Researcher: What is the target, and where does the binder sit?

Modeller: The target is polyphosphate glucokinase from Actinomycetota. A three-helix minibinder of 72 residues lies across helices and loops drawn mostly from the two ends of the target sequence. All structures and outcomes here are computed predictions, untested by experiment.

Researcher: The target sequence is: MLNDADAAGVAEVAFGAARGVKGTVIVLTLGTGIGSAVFTDGHLLTNTELGHLELDGHEAEKRASTKAKDDHELSWSHWARRVQKYLHHLEMLFSPELFVLGGGVSRKAEKFLPLIEGVRAEIVPAQLQNNAGIVGAGMAAAAAADDAG

The starting binder is: SPREVRERAERELDVASSAIMAHISENAAYFRDGSGTPERARRIEEMKERLHVRFQKAFKAFIAAEKAEANQ

Co-folded model of the target and the binder:
Amino acid sequence: MLNDADAAGVAEVAFGAARGVKGTVIVLTLGTGIGSAVFTDGHLLTNTELGHLELDGHEAEKRASTKAKDDHELSWSHWARRVQKYLHHLEMLFSPELFVLGGGVSRKAEKFLPLIEGVRAEIVPAQLQNNAGIVGAGMAAAAAADDAG
Amino acid sequence: SPREVRERAERELDVASSAIMAHISENAAYFRDGSGTPERARRIEEMKERLHVRFQKAFKAFIAAEKAEANQ
């Protein structure tokens, strides 16, 4: 059994945005928290929990998740700076070739990826983990409830 | 309409994505560390290739539809 973050990573490395990429790839799923999966030359390092990394005294997922963006009503630029800081710290630790950013927010990659600076690795949106059928099922249900009001 | 085309493409992408996730779940040991016989690995990889082709077709269609809708 793979946990949800590792399964998302396998999907991107085997089928999606990271297919064929050599070196270190970090797949991050941005949602209520931050799921992580790390690969070296396509080989999974199981059970990473990089969302719990502390930045400025706070867990990264409490600062840079999509929930954090929504809960604090962060602008795209403010949230992008938080994501930027998080990716920079991960880059210092792992020197990845590629970050893949998943979660529903990645469907709006053009709104925030250009705002991220100072990260040397390539950053791309997930192909499988950015659609409503895999990551956003709970969000779609919440949106439907709001519309019914 | 461009919205209806995009919505249909999105549903097709969801189906292709779900099939991939099911395949990963059904063969988790293989995708984790390559566990299994060579014969099972070949079957898993054959299905992986079919799913990849299906997914990429759906993904390209969705991206094109999304851009067309944005240009309305």

Is predicted binding preserved, improved, or reduced following the binder substitution K48R?

Modeller: Reduced, sharply. K48, on helix 3, rests against target A14 and F15. Arginine keeps the charge, yet the variant has no reliable pose, so charge alone seems insufficient here. The parent, meaning the best design so far, remains the starting binder.

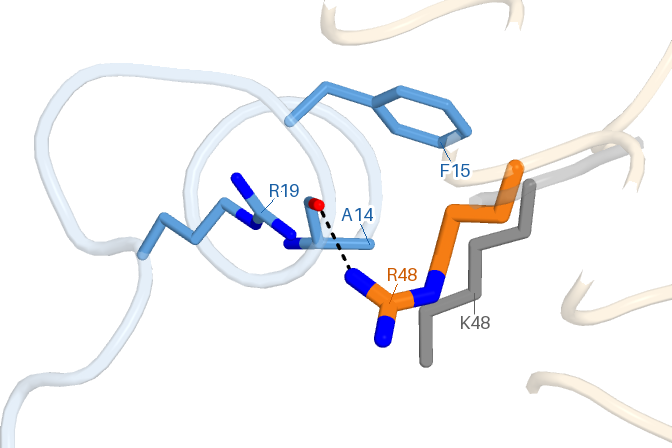
K48R beside target A14, F15 and R19, with the old side chain gray, the new one orange and target residues blue. Each close-up shows one of several predicted models, with close polar atoms joined by dashes; the description keeps to bonds found in a majority of the models.

Researcher: Does A28Y retain, exceed, or fall short of the parent's predicted binding?

Modeller: It falls far short. A28, on helix 2, tucks against target loop residues M1 and L2. With tyrosine the placement becomes uncertain, perhaps because a ring cannot fit where a methyl group sits.

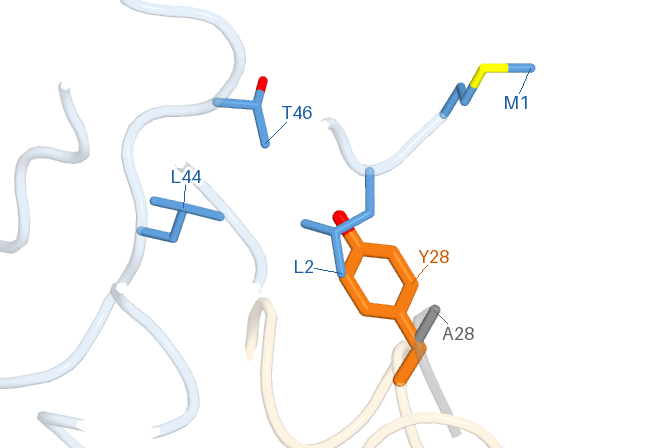
A28Y near target M1, L2, L44 and T46.

Researcher: Would you expect K48M to loosen the binder's hold?

Modeller: Yes, the predicted hold loosens greatly. Methionine could mimic the lysine's hydrocarbon stem along target A14 and F15, but no dependable pose emerges. Together with K48R, this suggests that both lysine's shape and its amine matter.

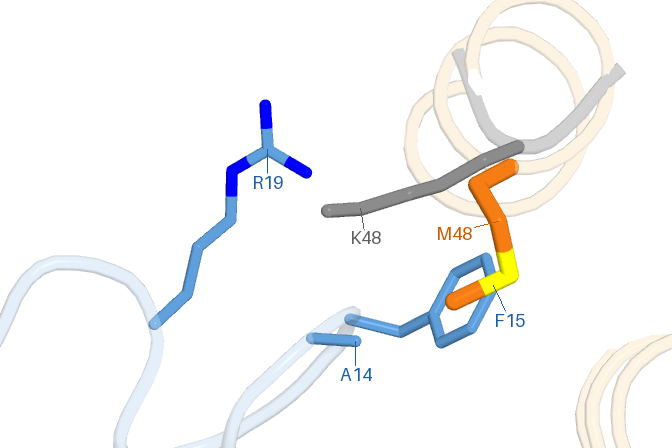
K48M, laid onto the parent's pose, near target A14, F15 and R19.

Researcher: What happens to predicted binding following H52W?

Modeller: It is greatly reduced. H52, on helix 3, hydrogen-bonds to the backbone of target F15 and leans on target R19. Tryptophan leaves the pose unresolved, and may be too bulky to make that bond.

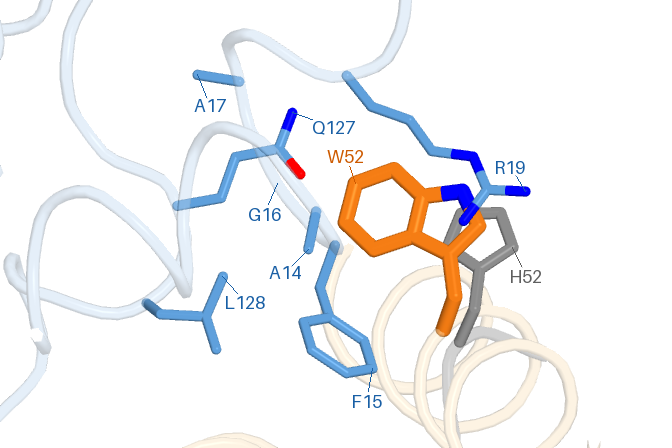
H52W, laid onto the parent's pose, among target residues including F15, R19 and Q127.

Researcher: How does H23W compare with the parent?

Modeller: It falls short in predicted binding. H23, on helix 1, only grazes target F15, whereas tryptophan packs against it, as binder H52 now does. But the pose shifts, and binder E10 loses its salt bridge to target R107, binder I24 leaves target F15, and binder R32 leaves target L2. Those losses seem to outweigh the gains.

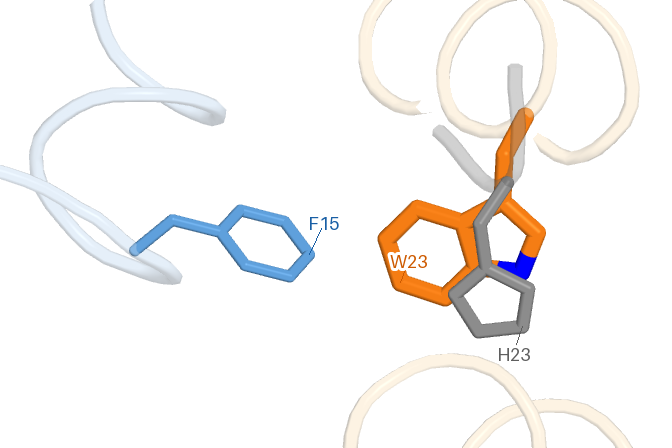
H23W beside target F15.

Researcher: Would I20R loosen the hold?

Modeller: Yes, severely, in the prediction. I20, on helix 1, nestles against target F15 and L128. Arginine yields no trustworthy pose, probably because it brings a long, charged side chain into a hydrophobic patch.

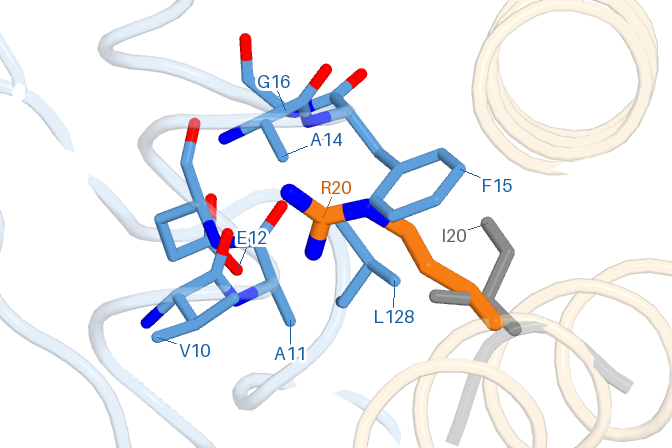
I20R, laid onto the parent's pose, among target residues including A11, F15 and L128.

Researcher: Is binding preserved, improved, or reduced following D14Y?

Modeller: Preserved, as computed. D14, on helix 1, scarcely reaches target N131, while tyrosine lies against target I134. The added packing brings no clear benefit, so the parent stays.

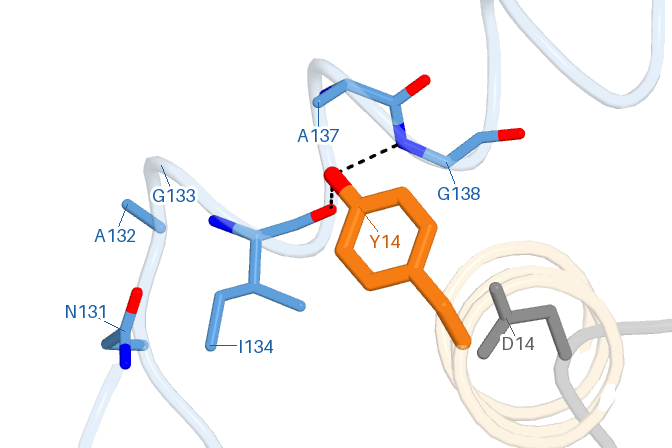
D14Y near target residues including N131, I134 and G138.

Researcher: Does H52L retain the parent's predicted binding?

Modeller: No, it falls far short. Leucine's side chain cannot replace the hydrogen bond to the target F15 backbone, and the binder has no reliable placement. With tryptophan also unfavorable, the position appears to need both polarity and the proper shape.

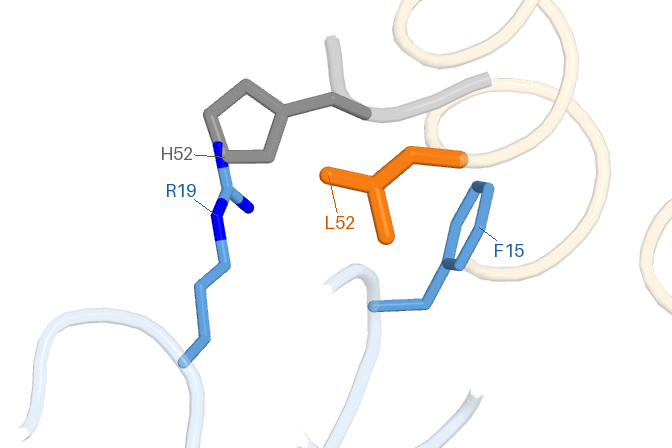
H52L beside target F15 and R19.

Researcher: Would you expect E49W to loosen the hold?

Modeller: Yes, the modelled hold is much looser. E49, on helix 3, forms a salt bridge with target R19. Tryptophan only brushes that arginine, and the pose moves. Losing the charge pair is a likely cause.

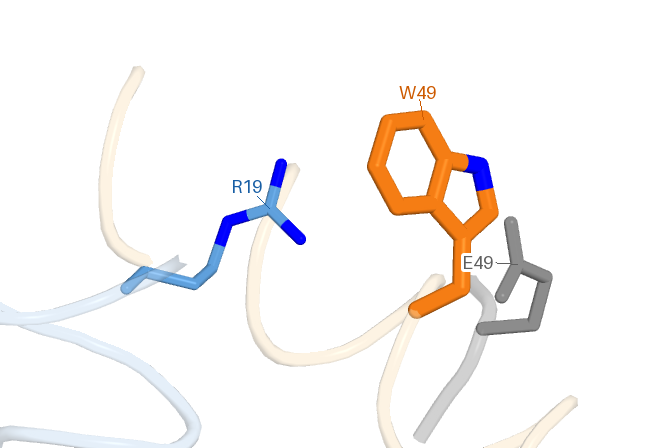
E49W beside target R19.

Researcher: What does I20M do to predicted binding?

Modeller: It reduces it heavily. Isoleucine's packing against target F15 and L128 gives way to an uncertain pose. Methionine is also hydrophobic, so its longer, unbranched shape may be the problem.

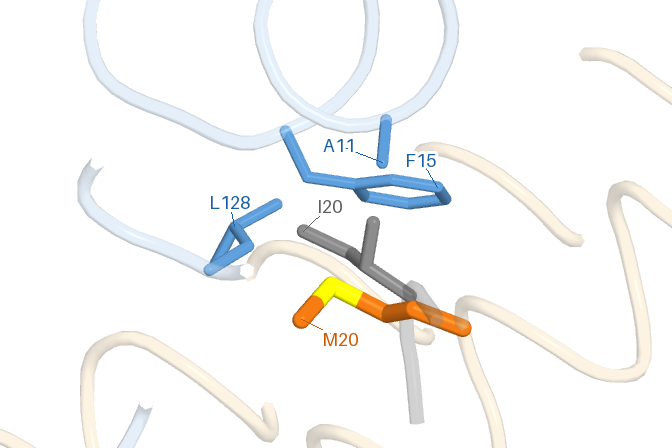
I20M near target A11, F15 and L128.

Researcher: Does M21L match, exceed, or fall short of the parent?

Modeller: Its predicted binding falls far short. M21, on helix 1, contacts target A7, while leucine merely skims target A11. Methionine's reach and flexibility probably help it meet this alanine-rich helix.

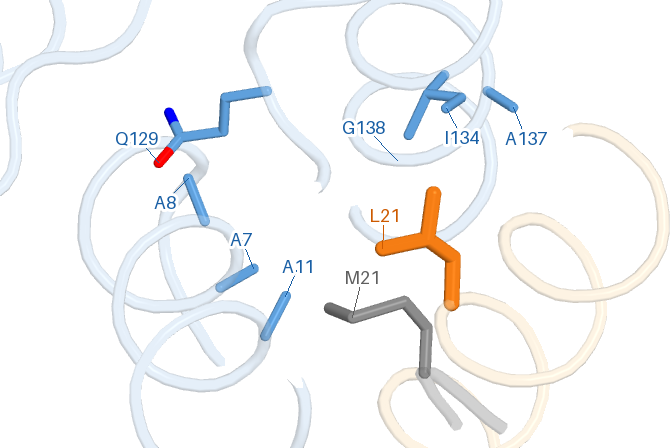
M21L among target residues including A7, A11 and I134.

Researcher: Would S17V loosen the hold?

Modeller: Yes, it is predicted to loosen. S17, on helix 1, lightly touches target L128 and N131. Valine packs against target L128 and I134, and binder H52 gains packing with target F15. These added contacts do not explain the decline.

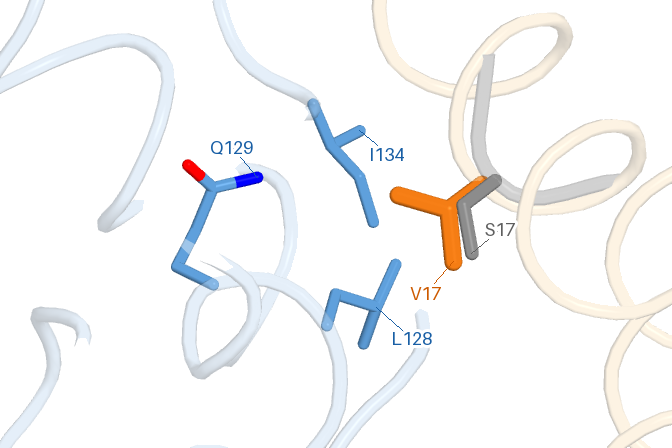
S17V, with the parent laid onto the new pose, near target L128, Q129 and I134.

Researcher: Is predicted binding preserved, improved, or reduced following F31H?

Modeller: Preserved. Either ring on helix 2 covers target V10, although binder K48 loses touch with target A14 in the variant. A flat ring may be enough here, but the substitution is not carried forward.

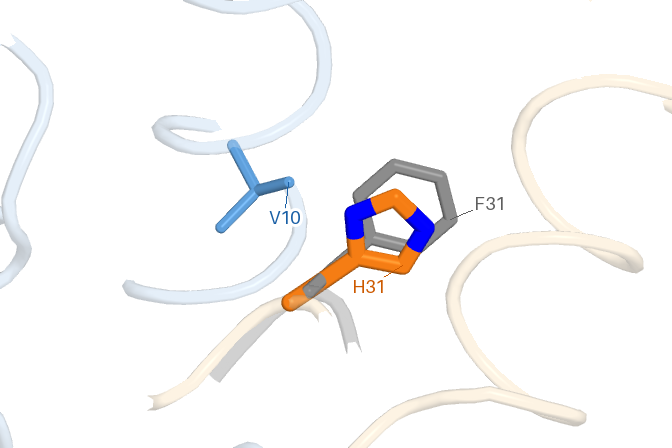
F31H beside target V10.

Researcher: Where does A28M stand against the parent?

Modeller: Far short in predicted binding. Alanine touches target M1 and L2, while methionine keeps only the latter. As with tyrosine, the likely difficulty is too much bulk at a close approach.

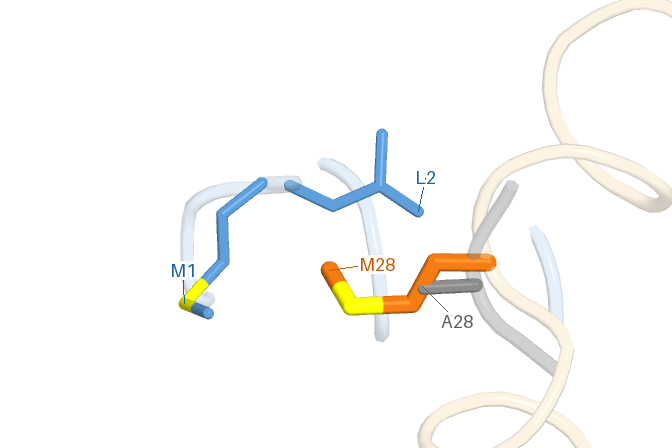
A28M beside target M1 and L2.

Researcher: Would you expect S17N to loosen the hold?

Modeller: No, the predicted hold tightens. Where serine makes only glancing contact, asparagine packs against target L128 and hydrogen-bonds to its backbone, a bond valine's side chain cannot offer. This apparently outweighs losing the salt bridge between binder E10 and target R107. The variant becomes the parent.

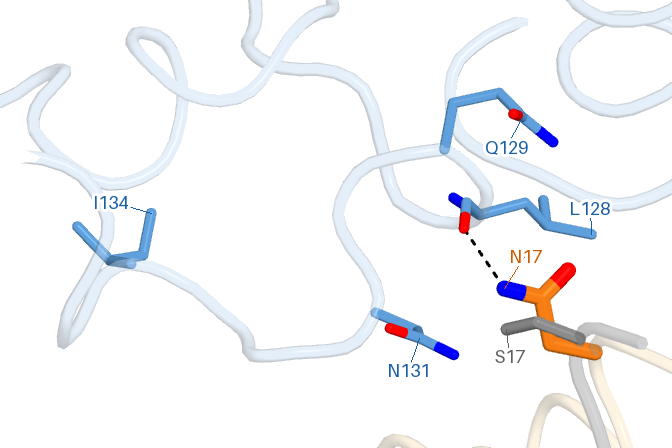
S17N near target L128, Q129, N131 and I134.

Researcher: On that parent, how does predicted binding respond to R32M?

Modeller: It is preserved. R32, on helix 2, lies against target L2 and T46. Methionine keeps both and adds target M1, which binder A28 loses. Packing seems to matter more than charge here, and the parent keeps its arginine.

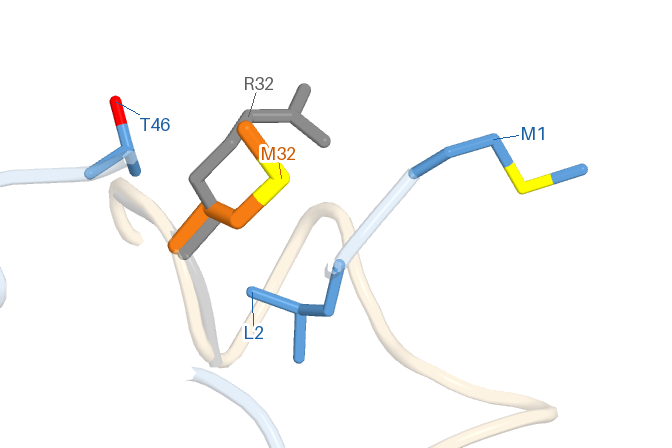
R32M, with the parent laid onto the new pose, near target M1, L2 and T46.

Researcher: Does I20V retain, exceed, or fall short of the parent's predicted binding?

Modeller: It exceeds it. Valine keeps isoleucine's contacts with target F15 and L128, and binder M21 now reaches target Q129. Given the arginine and methionine results, a compact, branched hydrophobic side chain may let the helix settle best. I20V joins S17N in the parent.

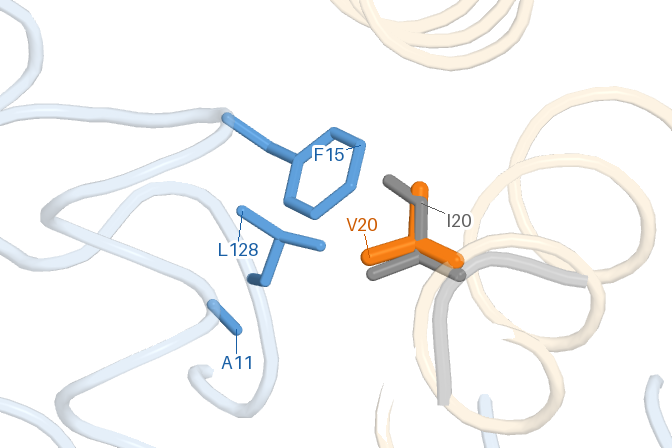
I20V, with the parent laid onto the new pose, near target A11, F15 and L128.

Researcher: Would S25Y loosen the hold?

Modeller: No, it tightens in the prediction. S25, on helix 1, has no consistent target contact. Tyrosine hydrogen-bonds to target D4 and N130 and packs against target A7 and V135, so a ring tipped with a hydroxyl seems to suit this mixed surface. The pose shifts: binder I24 gains target A7, binder H52 packs against target F15, and binder M21 releases target Q129. S25Y is carried forward.

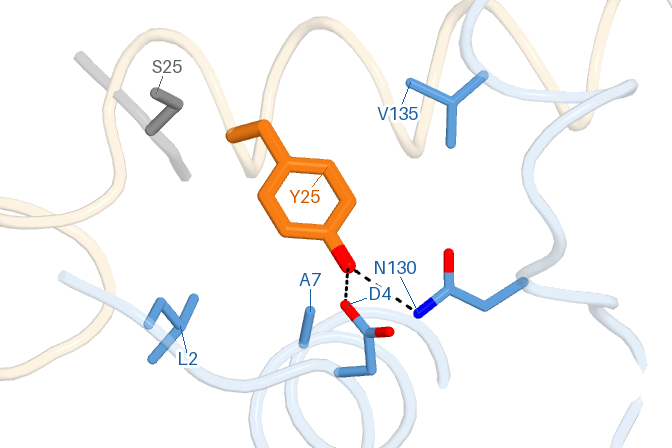
S25Y among target L2, D4, A7, N130 and V135.

Researcher: Is predicted binding preserved, improved, or reduced following H52Q?

Modeller: Reduced. In this parent, histidine hydrogen-bonds to target R19 and the target F15 backbone, and packs against both residues. Glutamine keeps the packing but bonds to the target A14 backbone instead. The pose shifts, and binder E49 loses its salt bridge to target R19. The geometry of the bonds seems to matter, and histidine stays.

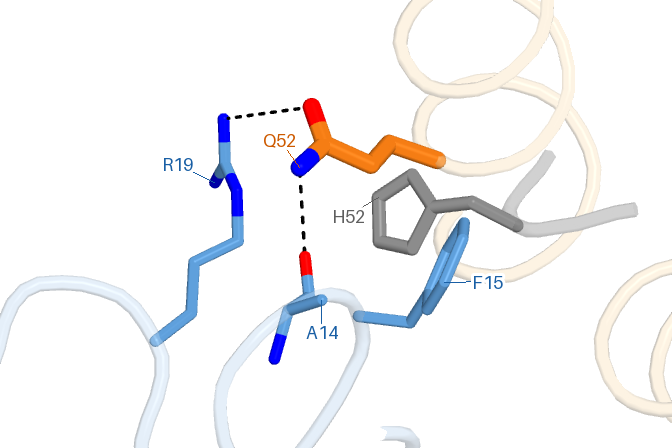
H52Q beside target A14, F15 and R19.

Researcher: Which design is best overall?

Modeller: The one carrying S17N, I20V and S25Y. It is predicted to bind far better than the start, with a confidently modelled interface. Its sequence is: SPREVRERAERELDVANSAVMAHIYENAAYFRDGSGTPERARRIEEMKERLHVRFQKAFKAFIAAEKAEANQ

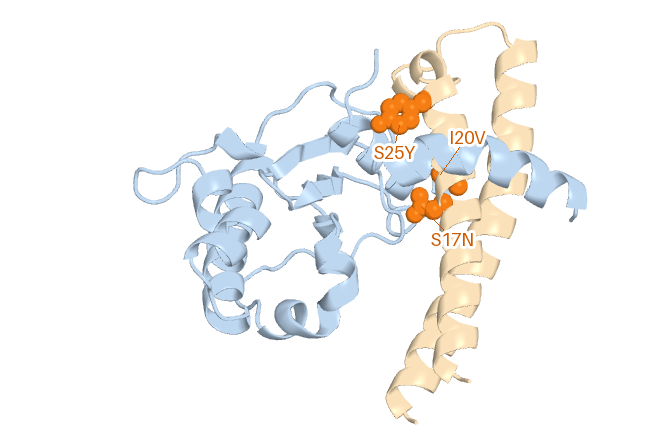
The final complex, with the target pale blue, the binder pale orange and the side chains changed by S17N, I20V and S25Y as orange spheres.

Researcher: What does this target want from a binder?

Modeller: The predictions favor closely fitted hydrophobic packing around target F15, L128 and A7, bordered by well-placed polar bonds.

On binder helix 1, that means a compact valine at 20, a flexible methionine at 21, and a tyrosine at 25 reaching target D4 and N130. Asparagine at 17 bonds to the target's loop backbone, at Q129 in the final model. On helix 2, they favor a small alanine at 28, while 31 tolerates histidine and 32 methionine. On helix 3, they favor lysine at 48 against target F15, glutamate at 49 paired with target R19, and histidine at 52 bonded to the target F15 backbone.

They disfavor long side chains at binder position 20, bulk at 28, valine at 17, leucine at 21, tryptophan at 23, and every replacement tried at 48, 49 and 52. Neither similar chemistry nor extra contact guarantees that predicted binding holds up.